Fitting a nanobody to a BON domain-containing protein

The site on this target, a BON domain-containing protein from Candidatus Chisholmbacteria, poses a mixed chemical problem. Greasy side chains lie among polar groups and accessible backbone, so a binder must cover the former while leaving the latter with hydrogen-bond partners. All structures and binding changes here come from computation, not measurement.

Target: MNGNSATPAQKANEQYRQIITDMLQELNQVLDDHVVVKIARGVPGLTVADTGQVEAIEGDPQAVVQGVVDQFVGLSNKVVVKTLQPLLRQCPWIKVPGVS

Starting nanobody: QVQLVESGGGLAQAGGSLRLSCAASGRTSGIISMAWFRQPPGKEREFVAAGYRSDGSTYYADSVKGRFTISRDNAKNTVYLQMNSLKPEDTAVYYCAALVRSERNPDKLSVYWGQGTQVTVSS

This is the structural model for those sequences.
């Protein structure tokens, strides 16, 4: 793309950061304040601001998205599926434990 | 509305075992799931194991699969974490968490945490 300073890898990383940010925002609609950020910060390779904005992803972004899903499945796999349905469609590699 | 009390933490040697308990009291009929998280020194809370009330299914973090087993006694509203083949990397404060349905709005959920119990695994 002419005039674009971001590489394809940087743009992909930005897209994954936004997908995870959107996931945390959706979960925050149904869970208590700050619990979403606290749990998300347990995901290796993920850096999350107090606001819920994802600031960085280190390592394989698809594996980090899977890590986010796994953390919140710890509370409820049904809440994860119900709350994140449209975003999970953008992530077809994701496995939700305990849901076929 | 829900109180969680963990017990069973302590000191173990690598290869040893511990059994954690978490007793729930208060408005326990709204509990959807109970889980164990842990907070290693200098790190944030990470998922360990979960059990769902609806279908009895269980899930484990990859780092504990085959070594840890979550179980529950529904009559006592208590969940357990049997921790076998302990490693120094398992050293953390272990927190019990409960996901609870709101009485007034069933689409709102609260997470309740216990006070935590320290597990220390020496080599």
């Amino acid at each position: 793309m002419n005039g674009n300073s971001a590489t394809p890898a940087q743009k992909a990383n930005e897209q994954y950061r936004q997908i995870i940010t959107d996931m945390l925002q959706e979960l925050n609609q149904v869970l208590d304040d700050h619990v979403v950020v606290k749990i998300a910060r347990g995901v290796p390779g993920l850096t999350v601001a107090d606001t819920g904005q994802v600031e960085a992803i280190e390592g394989d972004p698809q594996a980090v998205v899977q890590g986010v899903v796994d953390q919140f499945v710890g509370l409820s796999n049904k809440v994860v599926v119900k709350t994140l349905q449209p975003l999970l469609r953008q992530c077809p590699w994701i496995k939700v434990p305990g849901v076929s | 509305q829900v109180q969680l009390v963990e017990s069973g933490g302590g000191l173990a040697q690598a290869g040893g075992s511990l059994r954690l308990s978490c007793a729930a009291s208060g408005r326990t009929s709204g509990i959807i799931s109970m889980a164990w998280f842990r907070q290693p020194p200098g790190k944030e809370r990470e998922f360990v194991a979960a059990g769902y009330r609806s279908d009895g299914s269980t899930y484990y973090a990859d780092s504990v699969k085959g070594r840890f087993t979550i179980s529950r006694d529904n009559a006592k509203n208590t969940v357990y974490l049997q921790m076998n083949s302990l490693k120094p990397e398992d050293t953390a404060v272990y927190y019990c968490a409960a996901l609870v349905r709101s009485e007034r709005n069933p689409d709102k959920l609260s997470v309740y945490w216990g006070q935590g119990t320290q597990v220390t695994v020496s080599s």

Numbering runs sequentially along each chain, not by an antibody scheme. Initially, the binder's framework and CDR2 lie against the target's stretch from Q71 to N77, while CDR3 reaches target V30, D32, L75 and V79. Each mutant is built on the best design so far and compared with it.

Q: Does L109I, in CDR3, make this a better predicted binder?

A: No, a worse one. Binder L109 rests against target V79 and makes a backbone hydrogen bond with V30. Isoleucine keeps both, adds a backbone bond to D32 and leans on V30 and L31. These contacts don't explain the loss, though branching next to the backbone may suit the loop poorly.

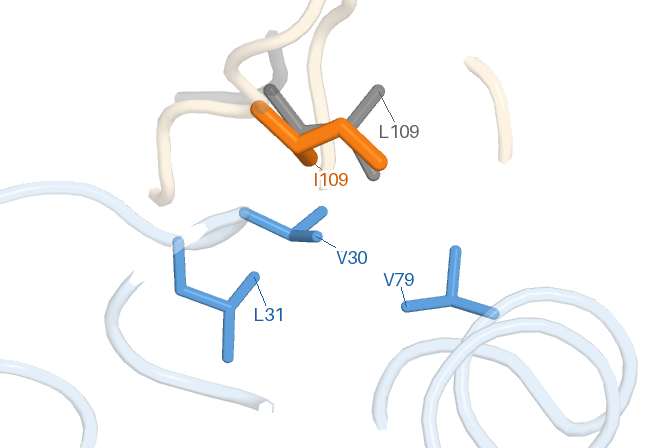
L109I near target V30, L31 and V79, with the old side chain gray, the new one orange and target residues blue. These views use one predicted model apiece and draw its polar contacts as dashes; the text goes by what most predictions agree on, which may be fewer bonds.

Q: What is the predicted binding outcome of V111R, also in CDR3?

A: A large reduction. Binder V111 sits against target V35 and L75, whereas the mutant has no reliable placement. A long, charged side chain probably cannot settle on that greasy patch.

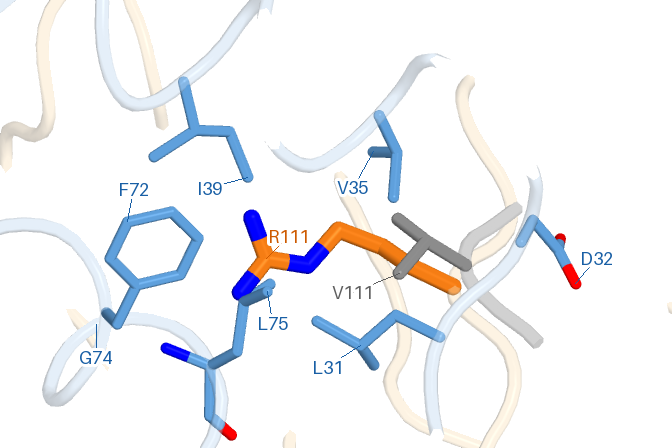
V111R laid onto the earlier design's pose, near target L31, D32, V35, I39, F72, G74 and L75.

Q: How is D107F, in the same loop, predicted to fare?

A: Far worse. Binder D107 only grazes target V30, yet phenylalanine leaves the pose uncertain. So little contact cannot explain this; the short polar residue may help shape CDR3.

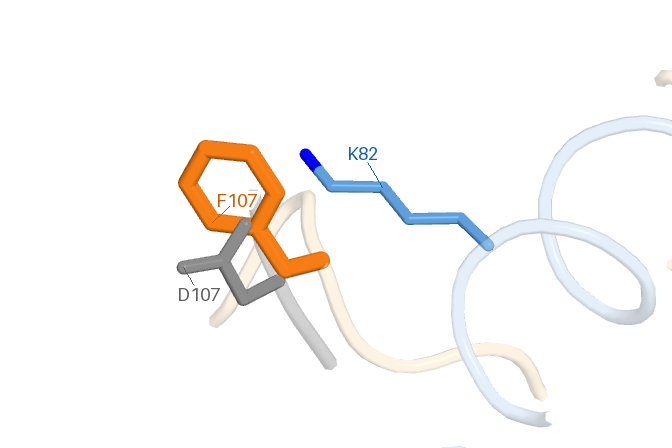
D107F with target K82.

Q: Do Y52L in CDR2 and S110H in CDR3 improve predicted binding?

A: No, it is about the same. Binder Y52 hydrogen-bonds to the backbone of target V73 and N77, while leucine merely brushes K78. Histidine gives up the bond from binder S110 to target D32. The contacts don't show why these losses are tolerated, and neither edit is kept.

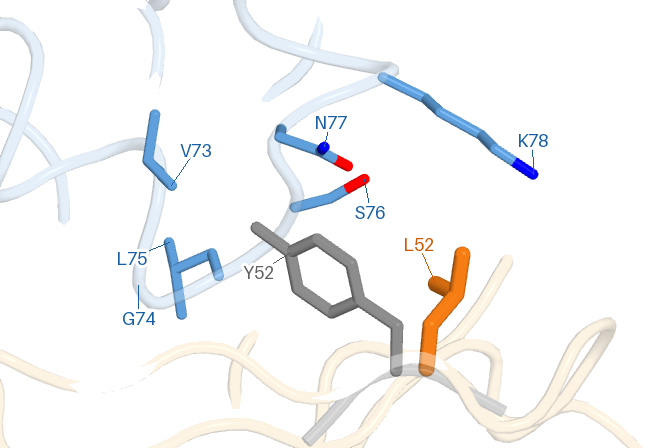
Y52L beside the target stretch from V73 to K78.

Q: What is the expected outcome of pairing D107N and L109F in CDR3?

A: An improvement. Binder N107 skims target V30 as aspartate did. F109 retains the V79 contact and the backbone bond with V30, adding one with D32, while binder Y59 gains a hydrogen bond to target D70. A flat ring plausibly suits this hydrophobic area, but the pair cannot assign credit. Both edits carry forward.

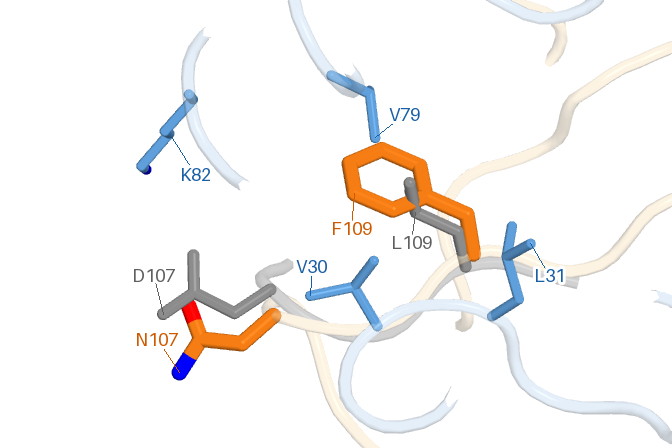
L109F and D107N with target V30, L31, V79 and K82.

Q: How does L99S, in CDR3, compare with the best design so far?

A: It is predicted to fare better. Binder L99 lies against target L75; serine instead hydrogen-bonds to that residue's backbone. Binder F109 now reaches target L31 and K108 meets Q29, although V111 loses V35. A small hydroxyl side chain may satisfy the backbone while letting the loop settle. L99S is kept.

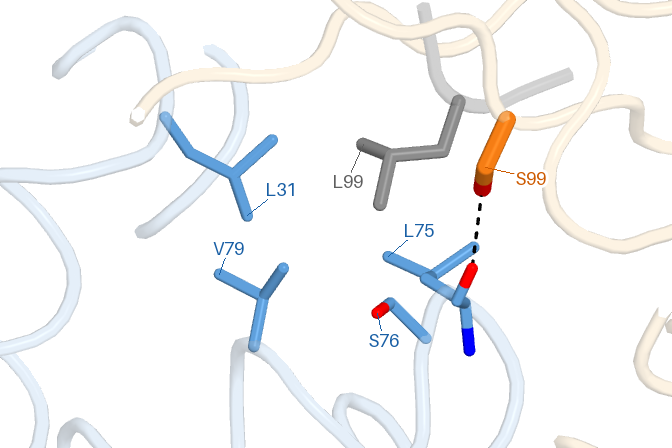
L99S near target L31, L75, S76 and V79.

Q: Do Y52R and Y59R, both in CDR2, make a better predicted binder?

A: No, a far worse one. Binder R52 hydrogen-bonds to target N77 but loses tyrosine's bond to the V73 backbone and its fit against S76, N77 and P97. R59 turns a hydrogen bond with target D70 into a salt bridge, which perhaps cannot repay the loss of both rings.

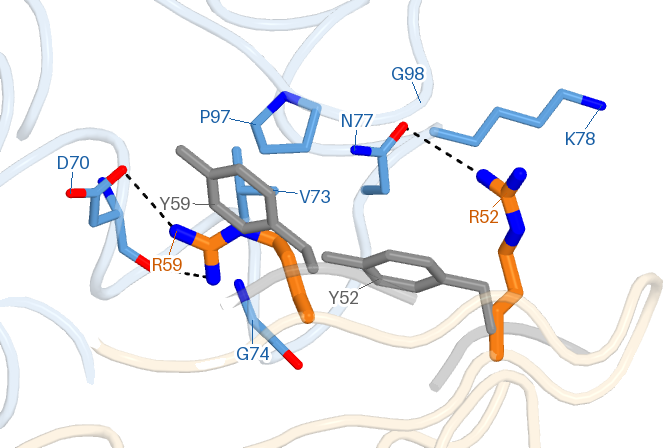
Y59R and Y52R with target D70, V73, G74, N77, K78, P97 and G98.

Q: What do Y59W and S99Y together do to predicted binding?

A: They reduce it. Binder W59 still hydrogen-bonds to target D70 and spreads onto K95 and V96. Y99 trades serine's backbone bond for contact with target G74 and L75, while binder F37 loses L75, and F47 and A50 lose G74. The added bulk may displace the framework, though either edit could be responsible.

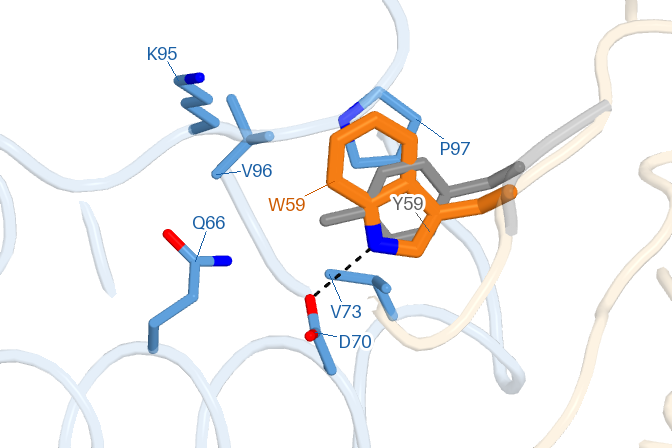
Y59W with target Q66, D70, V73, K95, V96 and P97.

Q: How is N107V expected to fare?

A: Far worse. Binder N107 has only glancing contact with target V30 and V79, but valine yields no dependable pose. As with phenylalanine, a hydrophobic residue here may upset the loop.

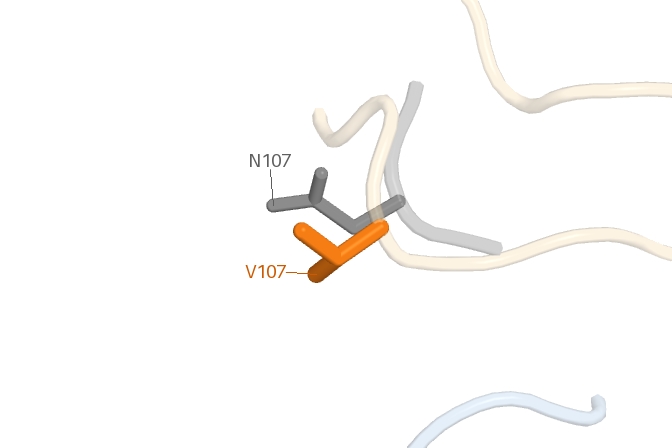
N107V, with no target residue close enough to be drawn.

Q: Does F109T strengthen predicted binding?

A: No, it weakens it greatly. In the best design so far, binder F109 nestles among target L31, L75, S76, V79 and V80. With threonine, the complex cannot be placed with confidence. It is probably too small and polar to fill that space, and it branches early, as isoleucine does.

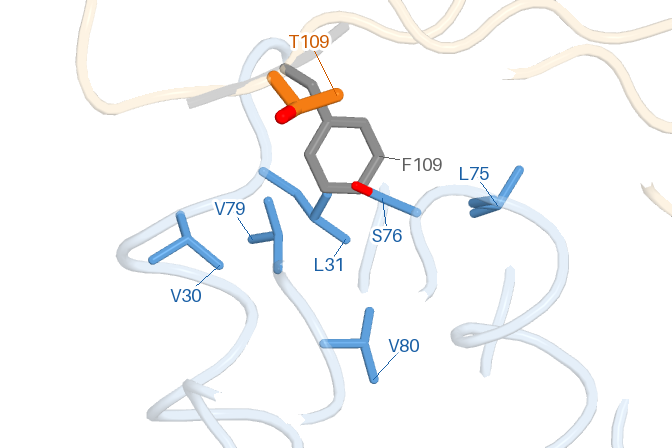
F109T among target V30, L31, L75, S76, V79 and V80.

Q: What is the modelled outcome of S99R?

A: A large reduction. Binder S99 bonds to the backbone of target L75, and arginine leaves no trustworthy pose. There is probably too little room there for a long, charged side chain.

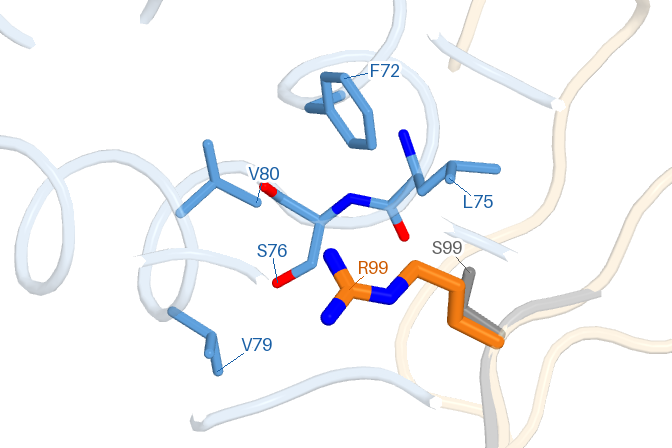
S99R laid onto the earlier design's pose, near target F72, L75, S76, V79 and V80.

Q: How do A35H in CDR1 and S54R in CDR2 fare together?

A: Far worse, by prediction. Binder A35 lightly touches target G74, as S54 does K78, and the mutant's placement is uncertain. Histidine might crowd the glycine, or arginine might repel the lysine; the pair cannot tell us which.

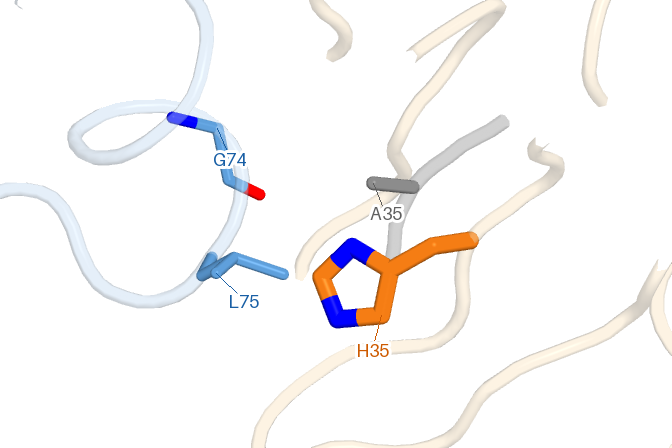
A35H beside target G74 and L75.

Q: Do S99D and F109Y make a better predicted binder?

A: No, a far worse one. Binder D99 hydrogen-bonds to target S76 instead of the L75 backbone. Y109 holds V79 and the backbone bond with V30, but loses L31, L75, S76 and V80. Either the new charge or the new hydroxyl could be costly in these greasy surroundings.

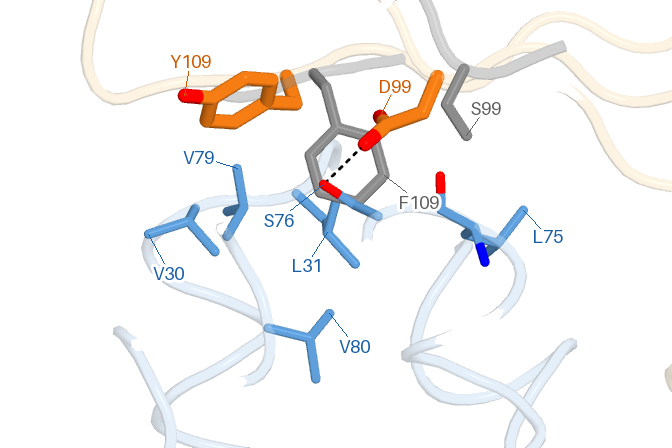
F109Y and S99D with target V30, L31, L75, S76, V79 and V80.

Q: What is the predicted outcome of Y52M?

A: A reduction. Methionine lies against target G74, S76 and N77 but loses P97 and the bond to the V73 backbone. Binder Y59 also shifts from target D70 to N77. That shift may matter, since leucine, paired with S110H in the starting design, lost the V73 bond at no net cost.

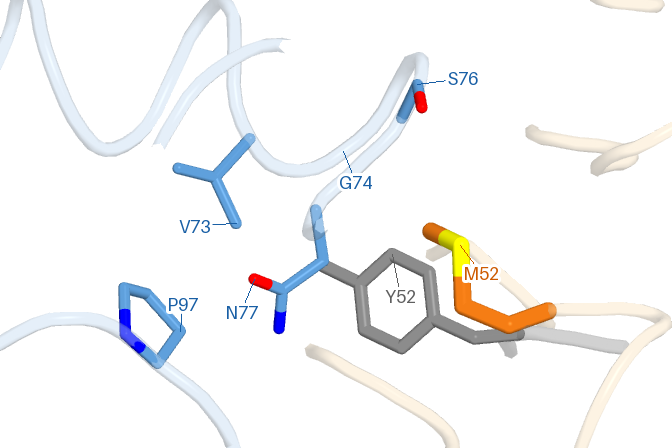
Y52M near target V73, G74, S76, N77 and P97.

Q: How does N107D compare with the best design so far?

A: It is predicted to fare better. The restored aspartate just brushes target Q29 and V30, where asparagine brushed V30 and V79, so contacts don't explain the gain. The result suggests that L109F drove the earlier paired improvement. D107 carries forward.

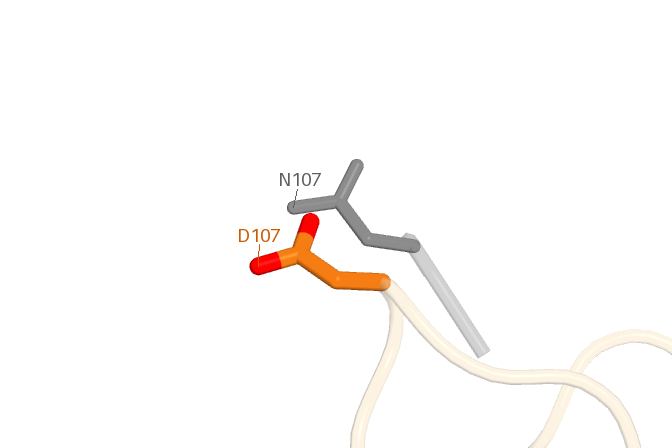
N107D, with no target residue near enough to be shown.

Q: Does K108G, in CDR3, improve predicted binding?

A: No, it makes no real difference. Binder K108 rests on target Q29 and V30. Glycine gives up most of that contact, while binder N105 gains a hydrogen bond to the Q29 backbone, perhaps compensating. The lysine stays.

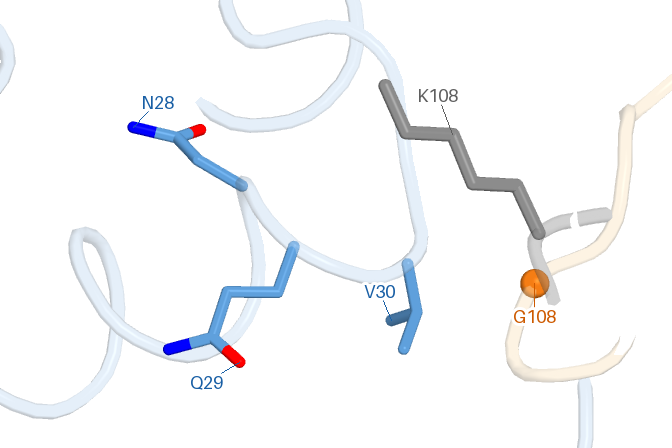
K108G beside target N28, Q29 and V30.

Q: What is the expected outcome of Y59R alone?

A: A reduction. Binder Y59 now hydrogen-bonds to target Q66, D70 and the K95 backbone. Arginine forms a salt bridge with D70 and stays against V73 and P97, but drops the other bonds, and binder Y52 loses P97. An exposed salt bridge seems worth less than tyrosine's ring and hydroxyl together.

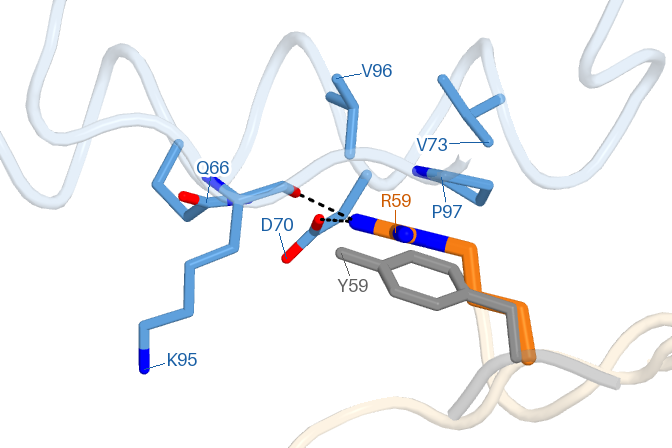
Y59R with target Q66, D70, V73, K95, V96 and P97.

Q: How is I32V, in CDR1, predicted to fare alongside Y52M?

A: Far worse. Binder I32 grazes target S76, and valine grazes L75 too. M52 again loses target P97 and the V73 bond, while binder F37 and R45 lose Q71. The drop exceeds that of Y52M alone, but residue 107 also differs, so valine's share is uncertain.

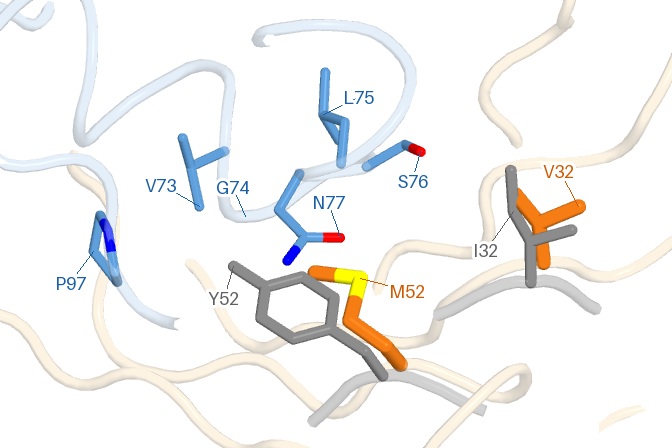
Y52M and I32V with target V73, G74, L75, S76, N77 and P97.

The best design overall carries L99S and L109F, with residue 107 back to aspartate. It is predicted to bind far better than the start, with a confidently modelled interface.

Final nanobody: QVQLVESGGGLAQAGGSLRLSCAASGRTSGIISMAWFRQPPGKEREFVAAGYRSDGSTYYADSVKGRFTISRDNAKNTVYLQMNSLKPEDTAVYYCAASVRSERNPDKFSVYWGQGTQVTVSS

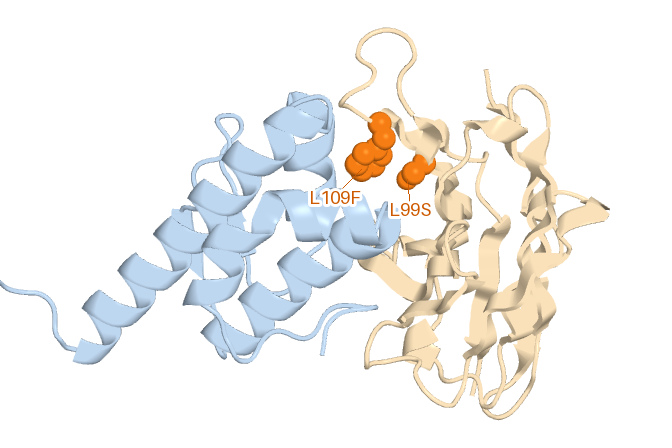
The whole final complex, with the target pale blue, the binder pale orange and side chains that differ from the start as orange spheres.

What does this target want? The predictions favor phenylalanine at binder position 109, among target L31, L75, V79 and V80, with its backbone bonded to V30. They favor a small, neutral hydrogen-bonding side chain at 99, facing the L75 backbone, and the hydrophobic valine at 111 against the L75 side chain. In CDR2 they favor tyrosine at 59, bridging target Q66, D70 and K95, and less firmly at 52, beside V73 and P97. Binder F37, F47 and A50 cover the target's Q71 to L75 stretch and were never varied. Position 107 does best as aspartate despite scant contact, while 108 tolerates glycine.

The predictions argue against arginine at 59, 99 or 111, methionine at 52, isoleucine or threonine at 109, and hydrophobic residues at 107. Extra bulk near target G74 and L75 also looks risky, though some of that evidence comes from paired edits.